# Shaping an antibody against HypC

The target is the hydrogenase maturation factor HypC from Azotobacter chroococcum mcd 1. The site spans several strands and their neighbouring loops, with a helix at one edge.

Target sequence: MCLAIPVRIEELLDEQSAVACIGGLRKTINVALLDDLKVGDYVILHVGFALQKLDEAEARRTLALLAELGQLAEAEQAAQGDAS

Starting antibody Fv: VH: EVQLVQSGAEVKKPGASVKVSCKASGYTFTSYLIHWVRQAPGQGLEWIGGIFPSKDKGFYRRKFQGRVTMTADTSTSTVYMELSSLRSEDTAVYYCARMSDDAQSLAYWGQGTLVTVSS VL: DVQVTQSPSSLSASVGDRVTITCRSSESIDDEDGFSSLSWYLHKPGKAPQLLIYEESKRASGVPDRFSGSGSGTDFTLTISSLQPEDFATYYCQQFNTNTVTFGQGTKVEIK

The predicted pose of the binder on its target:
Amino acid sequence: MCLAIPVRIEELLDEQSAVACIGGLRKTINVALLDDLKVGDYVILHVGFALQKLDEAEARRTLALLAELGQLAEAEQAAQGDAS
Amino acid sequence: EVQLVQSGAEVKKPGASVKVSCKASGYTFTSYLIHWVRQAPGQGLEWIGGIFPSKDKGFYRRKFQGRVTMTADTSTSTVYMELSSLRSEDTAVYYCARMSDDAQSLAYWGQGTLVTVSS
Amino acid sequence: DVQVTQSPSSLSASVGDRVTITCRSSESIDDEDGFSSLSWYLHKPGKAPQLLIYEESKRASGVPDRFSGSGSGTDFTLTISSLQPEDFATYYCQQFNTNTVTFGQGTKVEIK
């Protein structure tokens, strides 16, 4: 159900692609929907797509809530698209 | 029930533009990507690009960059695809399709719109 | 660029036959450091494409269990265990890669 997760941009590759860290793994994600993205920005990731930028405080709050509810690992796997 | 209903067939001359509409219903319009796929006569399916209606922001296959624009109107739950500088090889059936809830796949499709480009 | 190649391009079969279609991608979904998945679609003239299989092996809602998908890496198959009259159609595999969507050229399944 909660398939969208805040992730931090670690590297910008081109206009459509960036690297984020998800559960300790570096994954290339689609950022074509976003403008003016910078390394260190937080974004909401859903099934490989970065949908929206978040401020850092909101991102940290969401991640902390997911961890508190025991849902962080599941959300990170869903964001990576590994449902098999 | 998710439904995507597209505008009717179009006949255009080379060099013109066409704008195809896709009206969505049965789900939260702003929460899902809409993709566009076409099929030219005798050819397979070809992806054109997609749009996230919440951002009114499209992303396009490189082949179409500069000729295609996708927009969304949240008040009518409608996305549009405009293809400019039409050529005869742009003759095709154009489909809109909604991205699956939680997978990289296209679960719901419009009925298709035939665009014919003839001199 | 990702290329997705189907085999065969066409085949003839009878009702009740077991049909297997293969799909080969130029980029492995297992070695991808991004997001990738493989899907299968059925397409009949005058109708919209229909999603059959997503994430390599999962059947879409309402798809009969005679359709199954398998494979990993670069090699994938769609199997129809007992072909029905409504199954004569063109079948497409499709790979989503992080920033591209690529369809195979299609496999036409015709009545013998």

All structures and binding outcomes here come from computed models of the complex, not from measurements. H: and L: mark the antibody's heavy and light chains, and unprefixed residues belong to the target. Numbering runs sequentially along each chain.

At the start, H:F52 and H:F59 cover a hydrophobic patch made of L33, F49 and L51, while H:K57 forms a salt bridge with D35. CDR-H3 meets H46, V47 and F49. The light chain follows the strand from K27 to N30, with L:F35 lying against residues that include I29 and L45.

## 1. H:D102V

What is the binding outcome of H:D102V? A predicted reduction. In CDR-H3, the aspartate only grazes V47, whereas valine rests against L3. The neighbouring H:D101 loses its backbone hydrogen bond to H46, so the branched, nonpolar side chain may unsettle the loop. The starting design remains the running best.

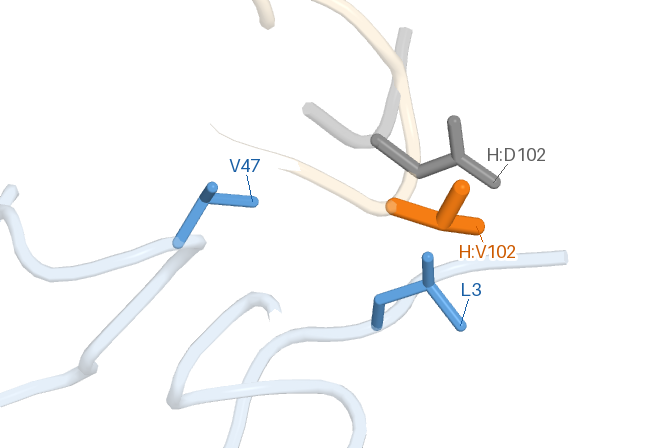
H:D102V is shown with the old side chain in gray, the new one in orange, and target residues L3 and V47 in blue. In every panel, a dashed line is a polar contact in that particular model; the description keeps to bonds found in a majority of the models.

## 2. L:G34N

What happens to binding when the antibody carries L:G34N? It is predicted to stay about level. The CDR-L1 glycine makes a backbone hydrogen bond to K27; asparagine loses it and only brushes T28. The added amide seems to find no useful partner, and the mutation is left behind.

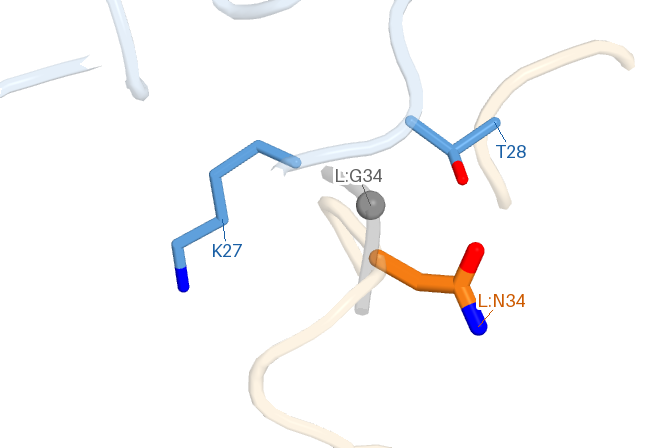
L:G34N is shown beside target residues K27 and T28.

## 3. H:Q104L

H:Q104L: keep or toss? Either, since predicted binding hardly moves. The CDR-H3 glutamine lies against V47 and hydrogen-bonds to its backbone. Leucine preserves the packing but cannot make that bond. New hydrogen bonds elsewhere, to C2, Q16 and K27, may compensate. The running best retains glutamine.

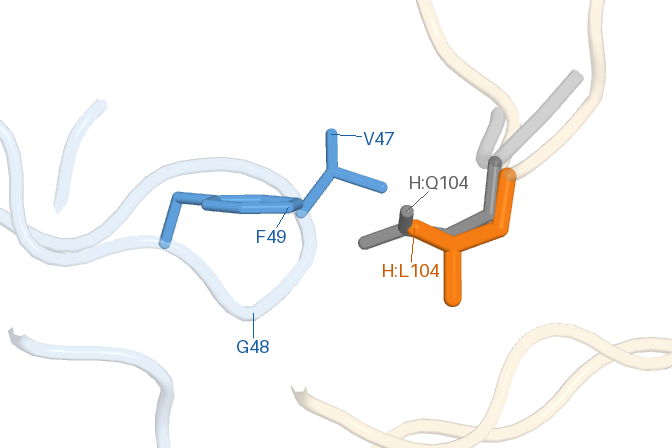
H:Q104L is shown with target residues V47, G48 and F49.

## 4. H:F52Y/L:G34Y

Is there any binding penalty from H:F52Y/L:G34Y? None; the prediction is a bonus, and this mutant becomes the running best. In CDR-H2, tyrosine keeps phenylalanine's contacts with L33 and L51. In CDR-L1, glycine's backbone bond to K27 gives way to a tyrosine resting on T28, and L:N99 also gains a hydrogen bond to N30. Covering more of that strand could explain the gain, but the mutations arrive together, so neither can claim the credit.

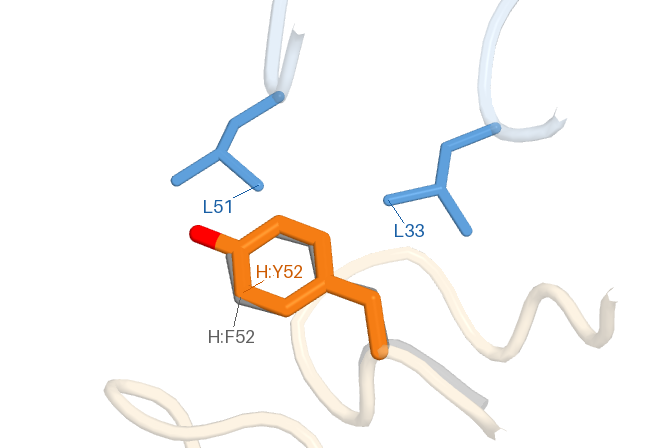
H:F52Y is shown with target residues L33 and L51.

## 5. H:Q104L

How would H:Q104L change the interaction now that both tyrosines are present? It would weaken it, according to the prediction. Leucine again gives up the bond to the V47 backbone, although it lies against both V47 and F49. H:M99 loses contact with V47, and L:N99 loses its bond to N30. The cost of this mutation apparently depends on the rest of the interface. Glutamine stays.

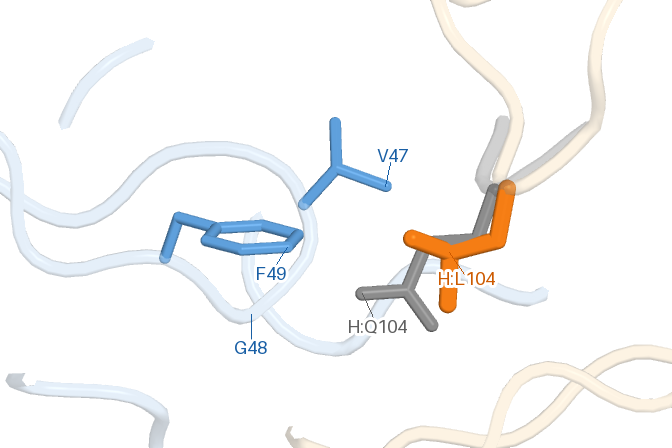
H:Q104L appears beside target residues V47, G48 and F49.

## 6. H:K57H/L:E55N

How is binding affected by H:K57H/L:E55N? Very negatively in the prediction, so both mutations are dropped. H:K57 in CDR-H2 touches L33 and pairs with D35, while L:E55 in CDR-L2 sits near the similarly charged D82. The mutant cannot be placed reliably on the target, leaving its contacts unknown. Histidine is shorter and mostly uncharged, which makes a lost salt bridge plausible, but the light-chain mutation could also contribute.

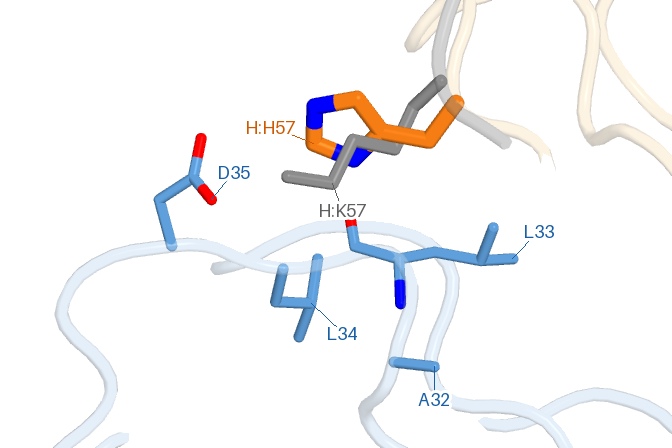
H:K57H is shown with target residues A32, L33, L34 and D35.

## 7. H:D102M

What does H:D102M do to binding? It brings a predicted reduction. In the running best, this aspartate rests against C2. Methionine merely skims V47, and nearby H:M99 loses its packing with V47 and F49. Two nonpolar replacements have now fared worse, suggesting that the loop prefers a small polar or charged residue here. Aspartate is retained.

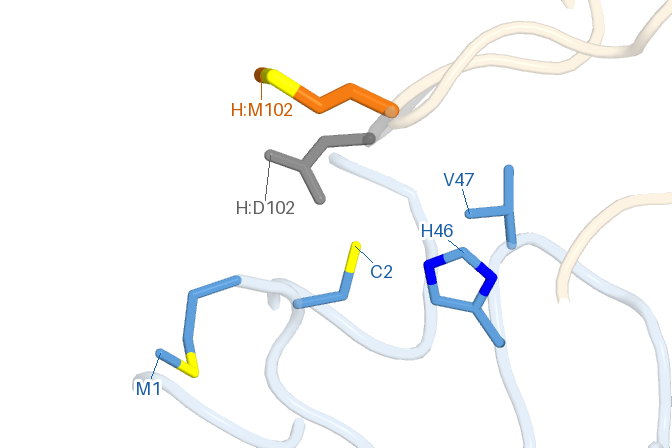
H:D102M is shown among target residues M1, C2, H46 and V47.

## 8. L:E32Y

What happens when the antibody carries L:E32Y? Binding is expected to deteriorate. Both residues at this CDR-L1 position bond to K27 through their backbone, and tyrosine adds a hydrogen bond to D82, so the contacts do not explain the decline. Glutamate's negative charge may be useful near K27. It stays in the running best.

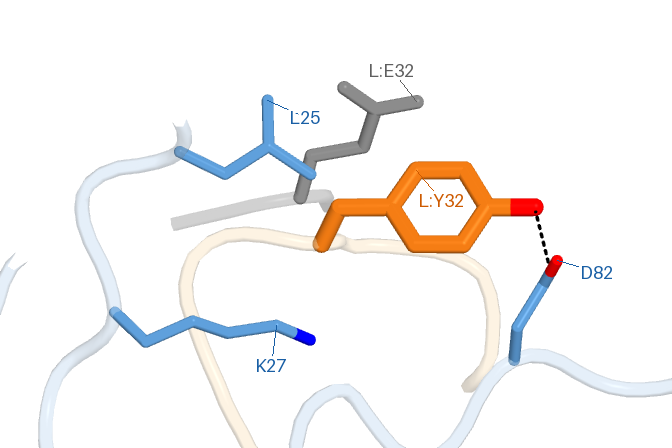
L:E32Y is shown with target residues L25, K27 and D82.

## 9. H:K55M

H:K55M: keep or toss? Toss, because modelled binding worsens. This CDR-H2 lysine sits at the fringe of L33, L34 and L51. Methionine keeps only a glancing contact with L51, and H:F59 loses its packing against A32. The mutation seems to remove a polar tip without gaining useful hydrophobic contact.

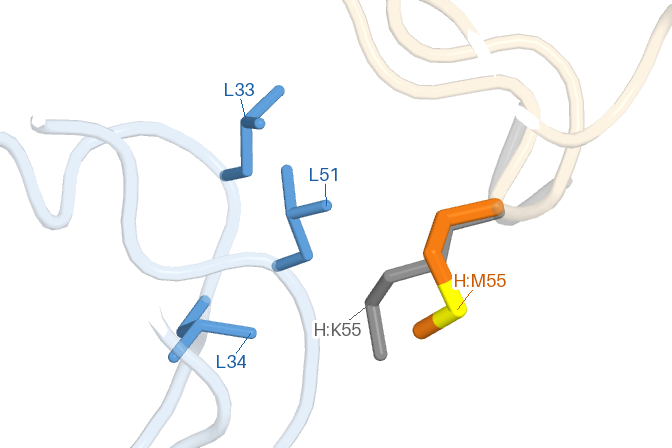
H:K55M is shown near target residues L33, L34 and L51.

## 10. H:K55N

Does H:K55N carry a binding penalty? No, it gives a slight predicted bonus and joins the running best. Asparagine replaces lysine's loose contacts with a hydrogen bond to the backbone of L33. Taken with the methionine result, this suggests that a short polar group suits the spot: even a hydrophobic target residue offers backbone atoms for bonding.

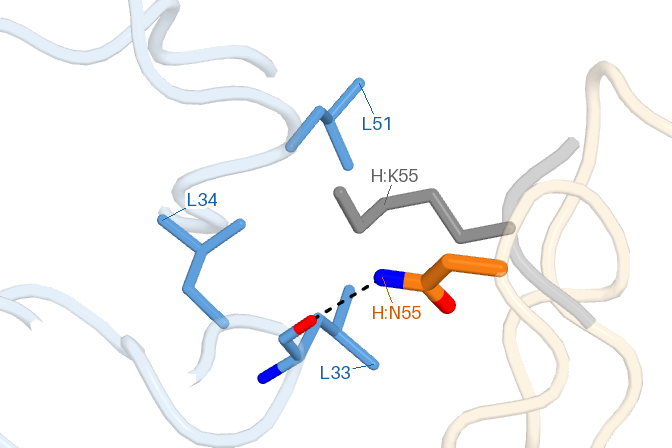
H:K55N is shown near target residues L33, L34 and L51.

## 11. L:F35L/L:T98N

How would L:F35L/L:T98N change the interaction? It is predicted to weaken it greatly, and neither mutation is kept. L:F35 spreads across I22, K27, I29, L45, G48 and Q80. In CDR-L3, L:T98 lies along T28, I29 and N30, bonding to N30 through its backbone. No dependable arrangement emerges for the mutant. Leucine lacks the broad ring and asparagine lacks threonine's methyl group, so either could spoil the fit.

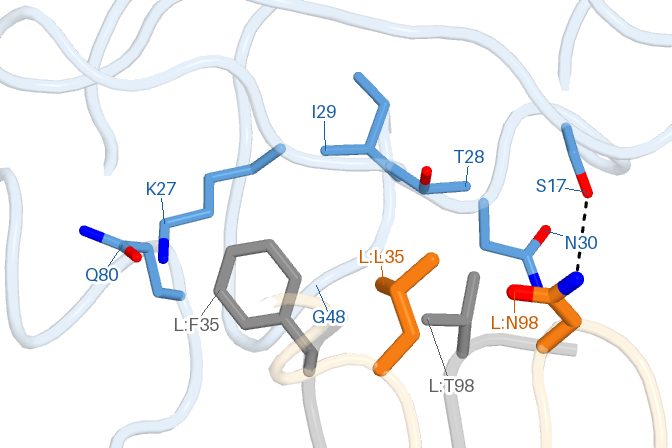
L:F35L/L:T98N is shown with target residues S17, K27, T28, I29, N30, G48 and Q80.

## 12. H:K57Y/L:N99S

How does binding respond to H:K57Y/L:N99S? Very negatively, as computed, so the running best stands. H:K57 contacts A32 and L33 and pairs with D35, while L:N99 in CDR-L3 hydrogen-bonds to S17, N30 and the Q16 backbone. The mutant's position is too uncertain to read contacts from. Tyrosine cannot supply the positive charge, and serine may be too short for asparagine's partners, but their effects cannot be separated.

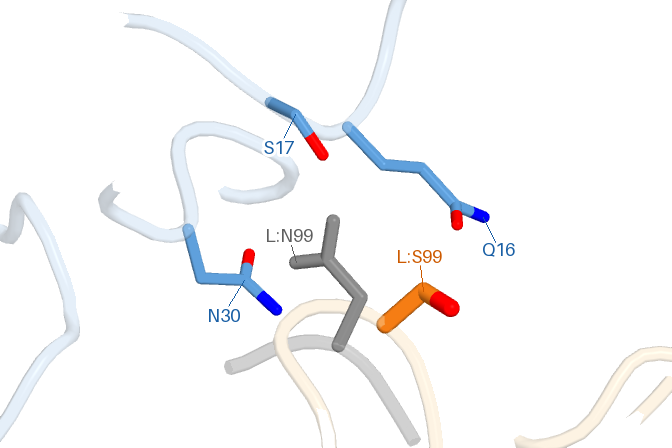
L:N99S is shown with target residues Q16, S17 and N30.

## 13. H:Y52F/L:E32Y

What is the binding outcome of H:Y52F/L:E32Y? A predicted reduction, and the pair is set aside. The heavy-chain ring still meets L33 and L51, and the light-chain backbone still bonds to K27, though H:F59 loses contact with A32. Because L:E32Y is already unfavorable alone, this mutant does not show whether the hydroxyl of H:Y52 matters.

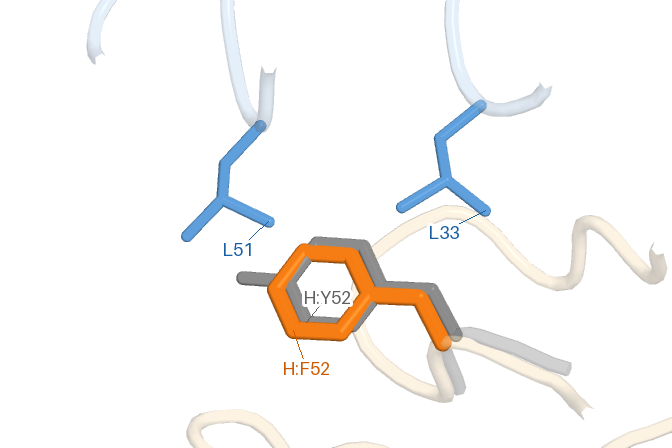
H:Y52F is shown with target residues L33 and L51.

## 14. H:M99Q

What happens to binding with H:M99Q? It is predicted to improve slightly, making this the running best. The CDR-H3 methionine presses against V47 and F49, whereas the similarly sized but polar glutamine only brushes them. No new interaction appears, so the contacts leave this small gain unexplained.

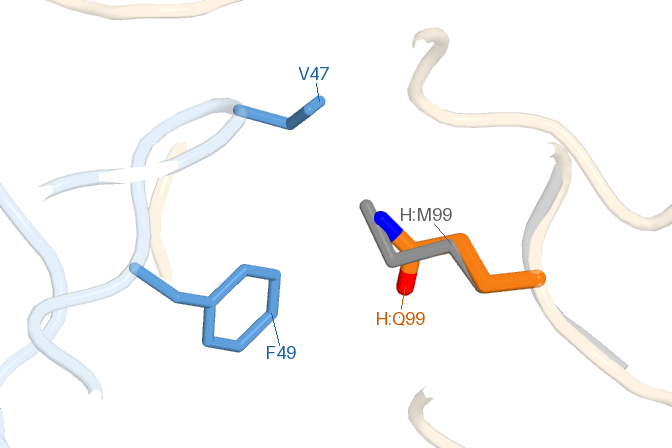
H:M99Q is shown beside target residues V47 and F49.

## 15. H:K57R

H:K57R: keep or toss? Either, as modelled binding is about the same. Arginine preserves the contact with L33 and the salt bridge to D35. It adds a hydrogen bond to the A32 backbone, while contacts with L45, H46 and F49 are lost elsewhere. Either long, positive side chain appears to serve, and lysine is carried forward.

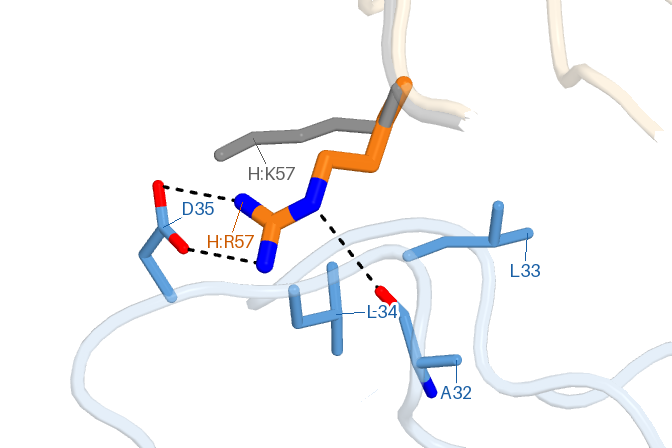
H:K57R is shown with target residues A32, L33, L34 and D35.

## 16. L:D33S

Any binding penalty from L:D33S? None is predicted, and no bonus either. This CDR-L1 aspartate makes a backbone-to-backbone hydrogen bond with T28, and serine retains it. A contact made by the main chain probably leaves some freedom in the side chain. The running best keeps aspartate.

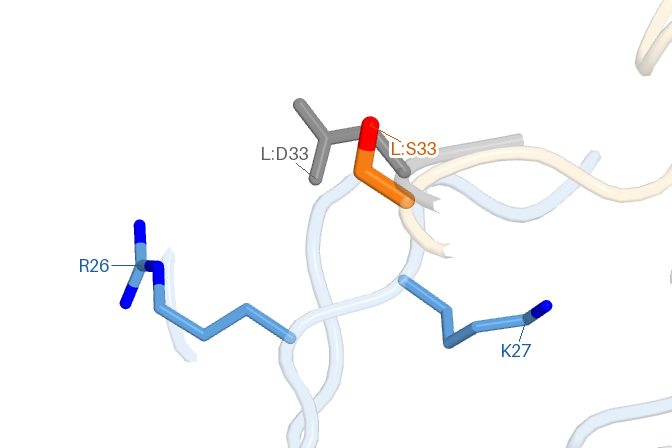
L:D33S is shown near target residues R26 and K27.

## The final design

The best design overall carries H:F52Y/H:K55N/H:M99Q/L:G34Y. Its predicted binding is far better than that of the start, with moderate confidence in the modelled interface.

Final sequence: VH: EVQLVQSGAEVKKPGASVKVSCKASGYTFTSYLIHWVRQAPGQGLEWIGGIYPSNDKGFYRRKFQGRVTMTADTSTSTVYMELSSLRSEDTAVYYCARQSDDAQSLAYWGQGTLVTVSS VL: DVQVTQSPSSLSASVGDRVTITCRSSESIDDEDYFSSLSWYLHKPGKAPQLLIYEESKRASGVPDRFSGSGSGTDFTLTISSLQPEDFATYYCQQFNTNTVTFGQGTKVEIK

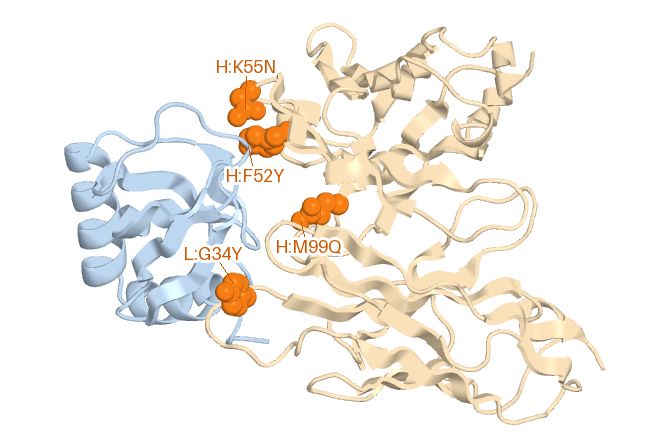
The final complex has the target in pale blue and the antibody in pale orange, with side chains that differ from the start as orange spheres.

## What HypC wants from a binder

On the heavy chain, the predictions favor a design with aromatic rings, H:Y52 and H:F59, over the patch of L33, F49 and L51. At its border they favor a short hydrogen-bonding residue, H:N55, for the L33 backbone, and lysine or arginine at H:57 opposite D35. In CDR-H3 they prefer aspartate at H:102, glutamine at H:104 and, by a small margin, glutamine at H:99.

On the light chain, the favored design holds K27 and T28 through backbone hydrogen bonds, with aspartate or serine acceptable at L:33. It keeps the broad ring of L:F35, the compact L:T98 and the amide of L:N99 around I29, N30 and S17, although these three are only mutated as parts of pairs. Likewise, the benefit of tyrosine at L:34 is seen only alongside H:F52Y.

The predictions argue against nonpolar replacements at H:55, H:102 and H:104, and against tyrosine at L:32. The largest predicted losses come from double mutants that remove the positive charge at H:57 or alter L:F35 and L:T98 together.